Mutating a helical minibinder against a nucleotidyltransferase domain

The target, a nucleotidyltransferase domain-containing protein from Thermodesulfobacteriaceae: MPVKTGLAEKRKIYLKKNLEKLLPRFEKLNPEKVILFGSLAKGNIHKESDIDLIIIVKDIPSKFLQRLEKVYNILDPDFSVDILVYTPEEIEKMKEKNPFIKKALEEGIVLYERKS

The starting binder, 65 residues long: MSREEKERRVRVLYEYIRRYMEELIEVLRRSPPGDEEARDYRAFLRGEIAILREEYREAEEELAQ

Computed backbone of the complex, before any changes:
Amino acid sequence: MPVKTGLAEKRKIYLKKNLEKLLPRFEKLNPEKVILFGSLAKGNIHKESDIDLIIIVKDIPSKFLQRLEKVYNILDPDFSVDILVYTPEEIEKMKEKNPFIKKALEEGIVLYERKS
Amino acid sequence: MSREEKERRVRVLYEYIRRYMEELIEVLRRSPPGDEEARDYRAFLRGEIAILREEYREAEEELAQ
Repeated sequence: MPVKTGLAEKRKIYLKKNLEKLLPRFEKLNPEKVILFGSLAKGNIHKESDIDLIIIVKDIPSKFLQRLEKVYNILDPDFSVDILVYTPEEIEKMKEKNPFIKKALEEGIVLYERKS
Repeated sequence: MSREEKERRVRVLYEYIRRYMEELIEVLRRSPPGDEEARDYRAFLRGEIAILREEYREAEEELAQ
């Protein structure tokens, strides 16, 4: 059993180390908010777990691919990370229509929030 | 936009559709009946796939011009 427990603990350390690399880079996006969700946020980590982020940004391209390219170019991760990007207007609509997103926002951990 | 860049957009959008489709199938296979979280996640994935498919159609039309 220790070997299997050790794999999950190694994954947790790896993910936290990679998350720490991203923290100083969030500001470059000028986001309203960055939220960690999924298994890392819940503490329910296994060997296949990844970092899951919701990023809320006012001024981003409307098209999916252009939006992701902008975010990935700025964050420049050298590891696997799943990123959902929305404007404030879009995230409010998603909360109303999409129980998955609503729950992710309720259970997520705020990693960055713009101060007024 | 160059023809090469239009071709790249088509390929990348197709790959994202494929990845989301595979995730949707996997969630369906592993989800027990009545799993509300899995149901909500599948609905989310279907919505994202719909957006990607529309952008893919647009990219194909631009490439064909």

The site includes a hydrophobic stretch at target F64, L65 and L68, flanked by K63 and E69, and a patch formed by L84, M94, P99, F100 and I101, with K103 nearby. Two binder helices lie across it. Every structure and effect here is computed; none comes from measurement. Each trial mutates the template, meaning the best design so far, and is compared with it.

Problem. Our first trial is E23S, on binder helix 1, where the glutamate has no lasting target contact. Does it reduce the predicted hold?

Solution. No, the predicted hold is essentially unaffected. Serine makes no contact either, which probably explains the indifference. The template stays.

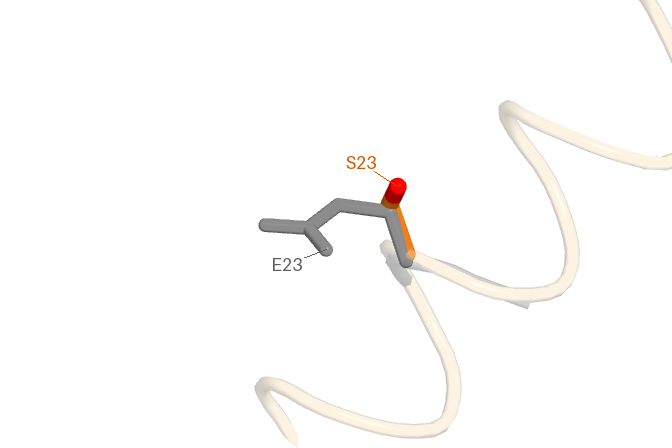
E23S, with no target residue near enough to draw; close-ups show old side chains gray, new ones orange and target residues blue. Dashes in these pictures mark polar contacts in a single prediction; the description keeps to bonds found in a majority of the models.

Problem. Binder R8 forms a salt bridge with target E69, and E37 with target K103. Binder Y41 rests on target F100, while E55 lies against K63 and F64, hydrogen-bonding to the F64 backbone. Tighter or looser after R8E, E37D, Y41K and E55D?

Solution. Far looser, by prediction, with no reliable placement of the binder. Reversing one charge and shortening two acids may disrupt several polar contacts, but we cannot single out a mutation.

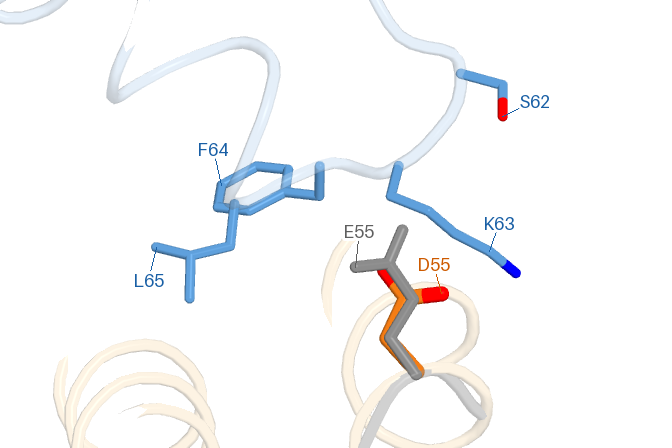
E55D overlaid on the template's pose, with target S62, K63, F64 and L65.

Problem. Binder E58, on helix 2, pairs with target K63. What does E58R do to predicted affinity?

Solution. It lowers it sharply, and no dependable complex emerges. Arginine puts a positive charge where a lysine had a negative partner, so attraction probably turns into repulsion.

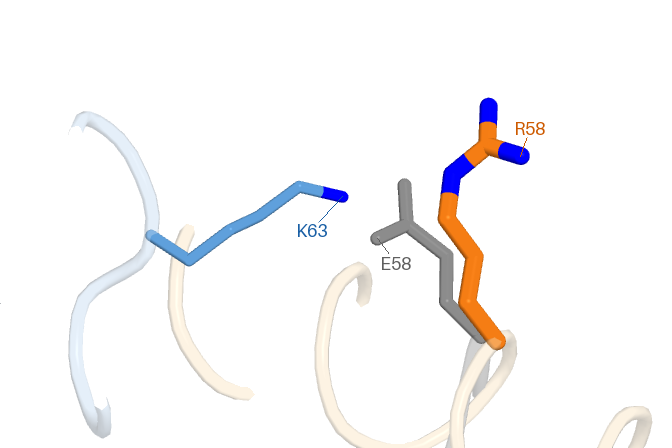
E58R beside target K63.

Problem. Binder Y16 touches target F64 and L68, E37 pairs with K103, and D40 meets P99 and F100. Binder F44 nestles among target L84, M94, N98, F100 and I101. Good or bad for binding: Y16L, E37K, D40F and F44M?

Solution. Very bad, the prediction says, and the binder's position becomes uncertain. Losing two aromatic rings could leave hydrophobic surface uncovered, and K37 could repel K103.

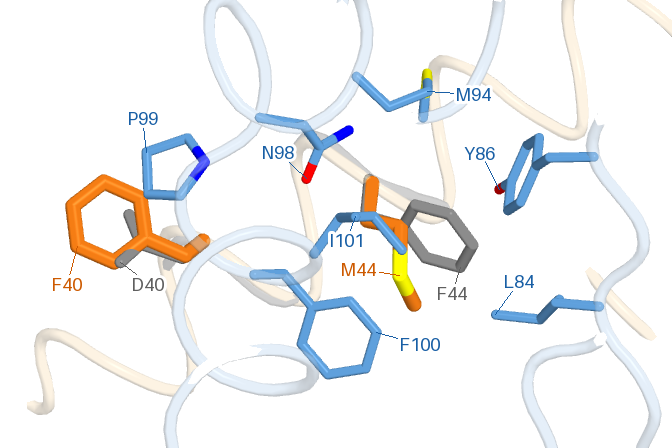
F44M and D40F overlaid on the template's pose, with target L84, Y86, M94, N98, P99, F100 and I101.

Problem. Binder E26, on helix 1, keeps no regular contact with the target. Is E26D a good idea or a bad one?

Solution. Neither, really; predicted binding holds steady. Aspartate also stays clear of the target. Binder E37 no longer sits near the like-charged target E107, to no evident benefit. We keep the template.

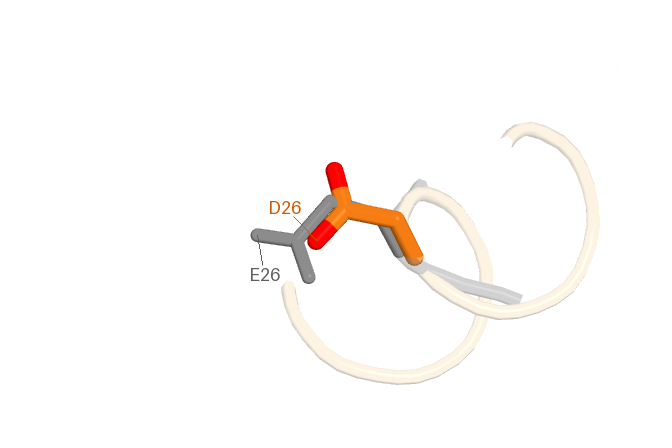
E26D, with no target residue within drawing range.

Problem. Return to binder R8 and its salt bridge with target E69. With R8E alone, does the binder become less sticky?

Solution. Yes, it is predicted to be less sticky. E8 finds no stable partner, so the lost charge pair is the likely cost. The drop is smaller than in the second trial, suggesting that the other mutations there added harm.

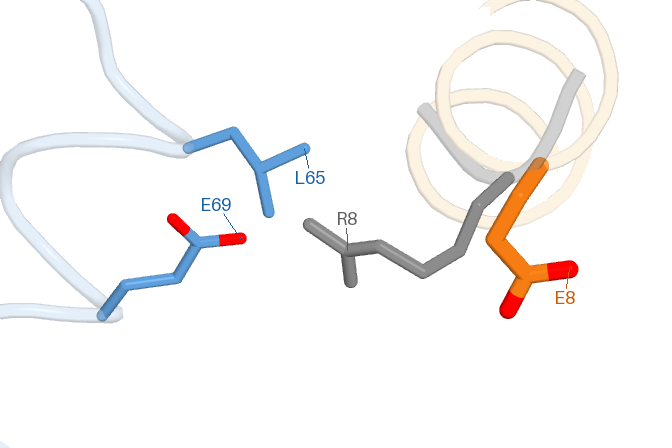
R8E with target L65 and E69.

Problem. Binder V12 rests on target L65, Y20 grazes F64 and L84, E37 pairs with K103, and F44 fills the patch around F100. Do V12T, Y20N, E37D and F44W reduce the hold?

Solution. Yes, the computed hold is greatly reduced, with no trustworthy pose. Tryptophan may be too large for that patch, and threonine brings a hydroxyl to a greasy contact, though neither is tested alone.

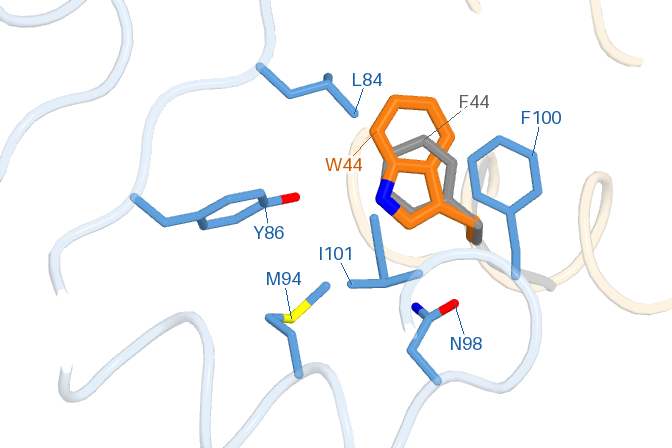
F44W overlaid on the template's pose, with target L84, Y86, M94, N98, F100 and I101.

Problem. Binder L52, on helix 2, lies against target F64. Tighter or looser after L52I?

Solution. Much tighter, by prediction, and this becomes the template. Isoleucine touches the same F64, so the contacts hardly explain the gain; branching nearer the backbone may fit the ring better. Binder E37 also loses its proximity to target E107, but that did not help with E26D.

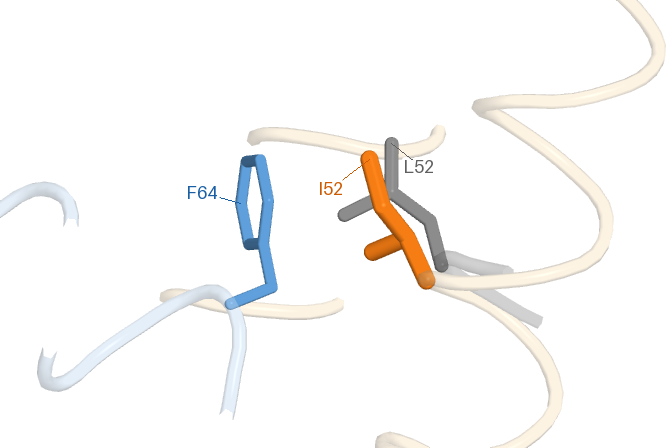
L52I against target F64.

Problem. Binder R19, on helix 1, has no consistent target partner. What does R19K do to predicted affinity?

Solution. It leaves it about unchanged, and the template stays. Lysine does form a salt bridge with target D82, but perhaps the pair gains little over contact with water.

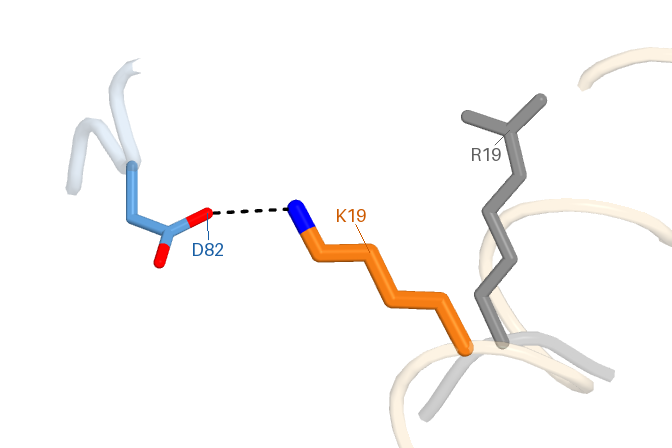
R19K with target D82.

Problem. Binder V12 and L13 both touch target L65, I52 touches F64, and E58 pairs with K63. Good or bad: V12I, L13F, I52Y and E58A?

Solution. Very bad for predicted binding, leaving no convincing complex. Three larger side chains may crowd L65 and F64, while alanine cannot pair with K63.

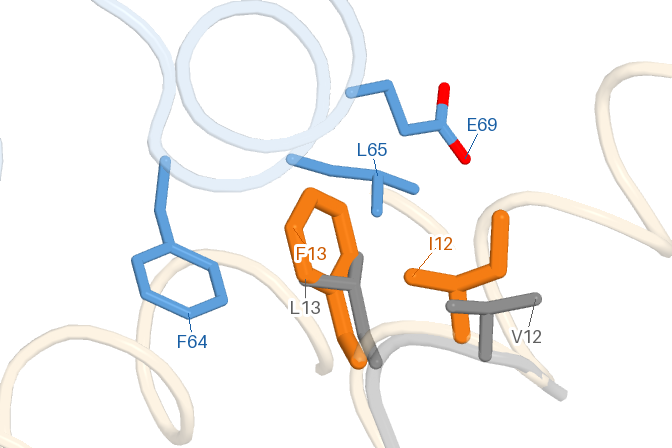
L13F and V12I overlaid on the template's pose, with target F64, L65 and E69.

Problem. Binder E37 pairs with target K103, Y41 covers F100, and I52 meets F64. Binder E55 lies along K63 and F64, hydrogen-bonding to the backbone of F64 and L65. Are E37K, Y41H, I52F and E55D a good idea?

Solution. A bad idea; predicted binding drops steeply and the pose is unresolved. Repulsion from K103, bulk at F64 and a shorter reach to the backbone are all plausible causes.

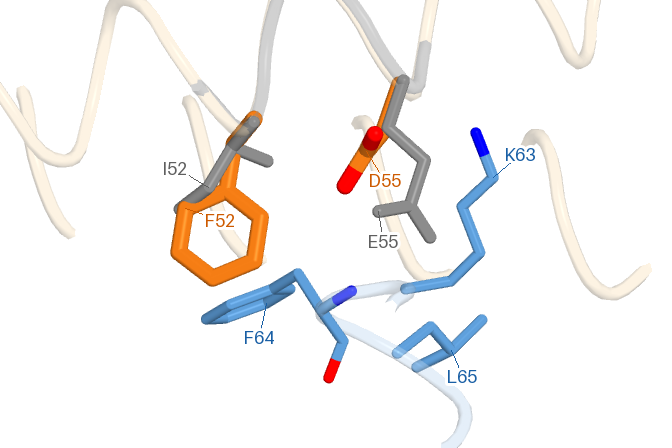
E55D and I52F overlaid on the template's pose, with target K63, F64 and L65.

Problem. Binder R9 and V12 lean on target L65, Y41 leans on F100, and E48 just brushes Y86 and M94. With R9A, V12M, Y41F and E48L, is the binder less sticky?

Solution. Yes, far less sticky in the model, which cannot place it with confidence. Removing arginine's long stem while lengthening residue 12 may spoil the fit around L65, but the causes are entangled.

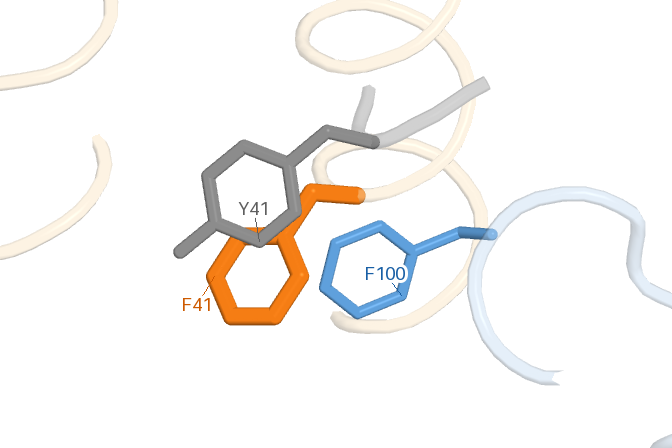
Y41F overlaid on the template's pose, with target F100.

Problem. Binder R9 touches target L65, Y16 touches F64 and L68, E37 pairs with K103, and D40 meets P99 and F100. Do R9Q, Y16N, E37A and D40Y reduce the hold?

Solution. Yes, the predicted hold is much reduced, and no reliable arrangement appears. Small, polar asparagine probably replaces a ring poorly on hydrophobic surface, and alanine forfeits a salt bridge.

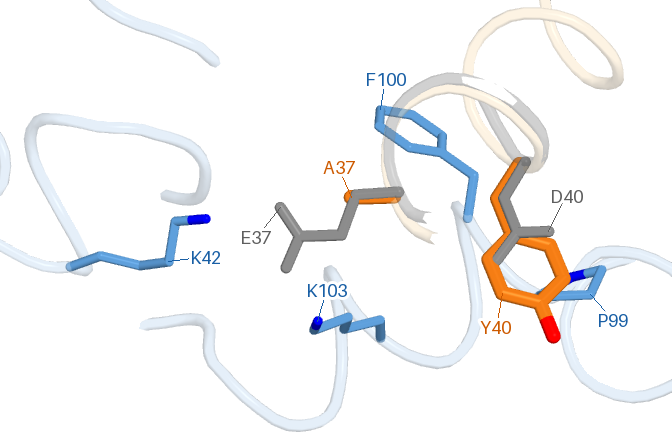
D40Y and E37A overlaid on the template's pose, with target K42, P99, F100 and K103.

Problem. Binder V12 contacts target L65 and Y41 contacts F100, while I51 and E54 have no settled partners. Tighter or looser after V12R, Y41R, I51R and E54D?

Solution. Far looser, by prediction. R12 keeps L65 and pairs with target E69, R41 keeps F100, and binder R19 gains a bridge to D82. D54 remains unengaged, but R51 sits near target R67. That repulsion may contribute; evidently new salt bridges guarantee nothing.

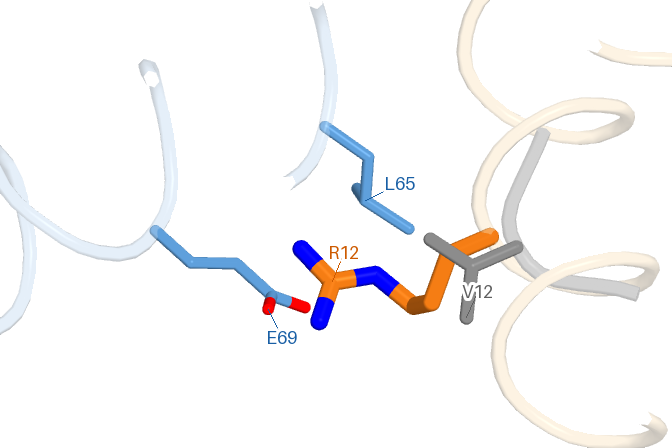
V12R with target L65 and E69.

Problem. Binder Y41, on helix 2, rests on target F100. What does Y41D alone do to predicted affinity?

Solution. It lowers it greatly, leaving the pose in doubt. Aspartate probably offers too little nonpolar surface to cover the ring, and it adds negative charge near binder E37 and D40.

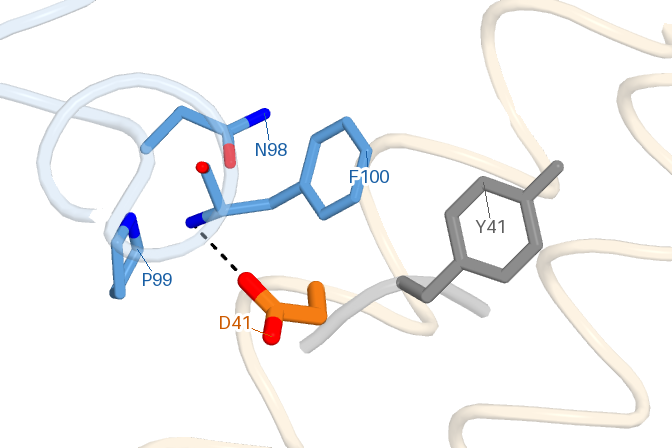
Y41D with target N98, P99 and F100.

Problem. Binder R8 pairs with target E69, V12 touches L65, Y20 skims F64, and E55 hydrogen-bonds to the backbone of F64 and L65. Good or bad: R8Y, V12L, Y20I and E55D?

Solution. Bad for predicted binding. Y8 and I20 make no lasting contact, although L12 keeps L65 and binder Y16 gains it. D55 pairs with target K63 and retains the F64 hydrogen bond, but loses the L65 one and its packing against F64. The losses apparently outweigh the gains.

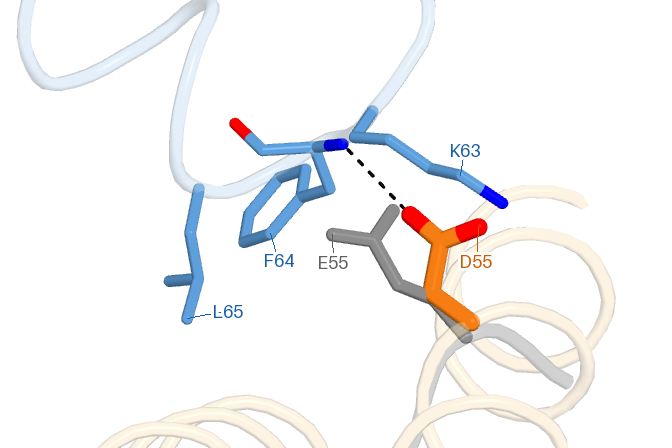
E55D with target K63, F64 and L65.

Problem. Binder Y16 meets target F64 and L68, D40 meets P99 and F100, Y41 meets F100, and I52 meets F64. Are Y16E, D40G, Y41T and I52L a good idea?

Solution. A bad idea; computed binding falls heavily, with no credible pose. The set undoes the earlier gain at 52, puts an acid against hydrophobic surface and introduces glycine, which may loosen helix 2.

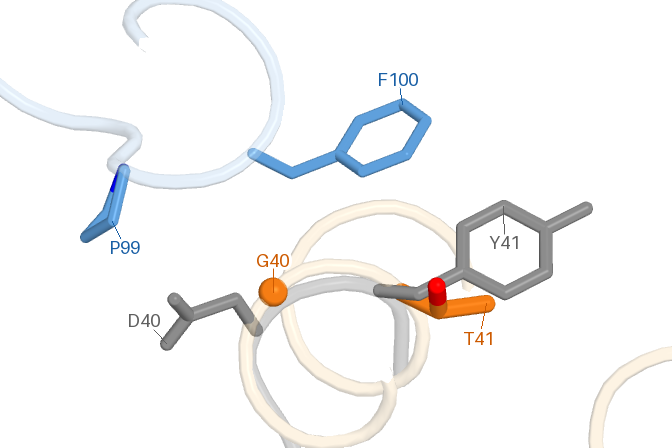
D40G and Y41T overlaid on the template's pose, with target P99 and F100.

Problem. Binder V12 touches target L65, R19 has no steady partner, Y41 covers F100, and E48 grazes Y86 and M94. With V12A, R19K, Y41K and E48L, is the binder less sticky?

Solution. No, it is predicted to be stickier, and all four mutations enter the template. A12 keeps L65, K19 pairs with D82, K41 lies on F100, probably through its hydrocarbon stem, and L48 now meets F64. Binder Y16 gains L65, while E37 stops packing against K103. Extra hydrophobic cover on F64 is a plausible benefit, but only R19K has been tried alone, with little effect. Y41K and E48L both appear in earlier losing sets, so their company matters.

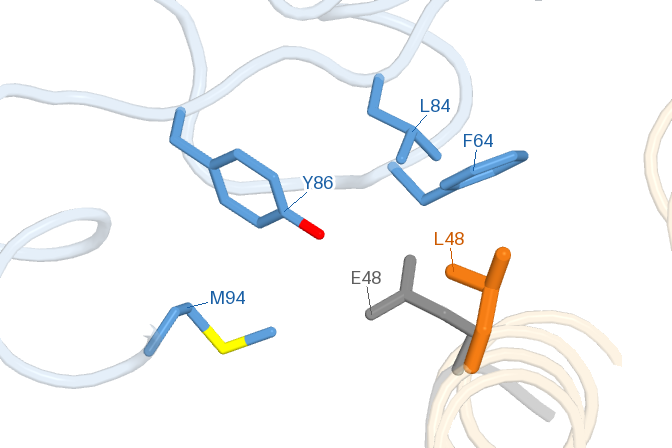
E48L with target F64, L84, Y86 and M94.

Problem. Binder R8 still pairs with target E69. Does R8F reduce the hold?

Solution. Yes, the predicted hold is reduced. Phenylalanine only brushes E69, and binder E37 again lies near target E107. Like glutamate and tyrosine here, the ring cannot supply a positive charge, which likely explains the loss. The template stays.

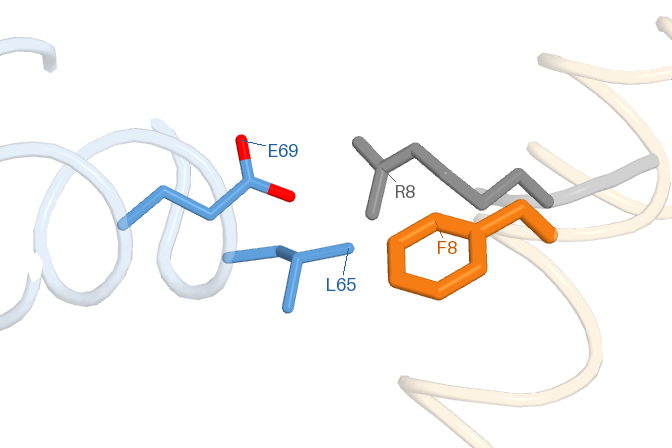
R8F with target L65 and E69.

The best design carries V12A, R19K, Y41K, E48L and L52I. It has a confidently modelled interface and is predicted to bind far better than the start: MSREEKERRVRALYEYIRKYMEELIEVLRRSPPGDEEARDKRAFLRGLIAIIREEYREAEEELAQ

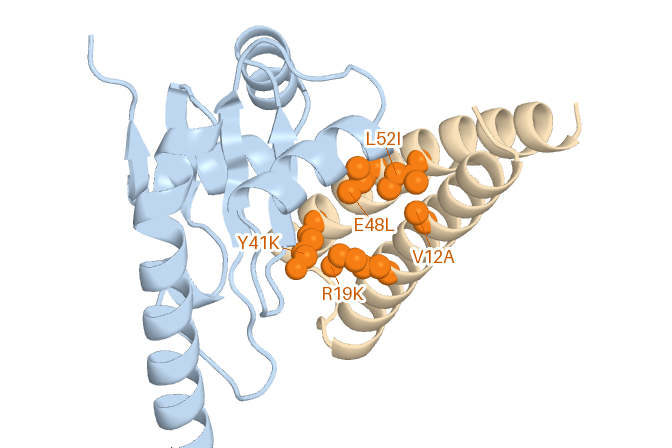
The final complex, target pale blue and binder pale orange, with side chains that differ from the start as orange spheres.

What, then, does this target want? The predictions favor close nonpolar cover on target F64, from binder Y16, L48 and especially isoleucine at 52. Target L65 is enclosed by binder R9, A12, L13 and Y16. At the other patch, binder F44 sits among target L84, M94, F100 and I101, with D40 alongside and a long side chain, lysine or tyrosine, at 41.

Around these, the predictions favor arginine at binder 8 for target E69 and glutamate at 58 for K63. The best design also keeps E55 for the F64 and L65 backbone and E37 for K42 and K103, though neither is tested alone. Positions 23 and 26 tolerate the changes tried, and the bridge from K19 to target D82 adds little by itself.

The predictions argue against removing the positive charge at 8, reversing the charge at 58 and placing aspartate at 41. Less certainly, since the evidence comes from combined mutations, they discourage aromatic bulk at 52, replacing the rings at 16 and 44, and putting arginine at 51 near target R67.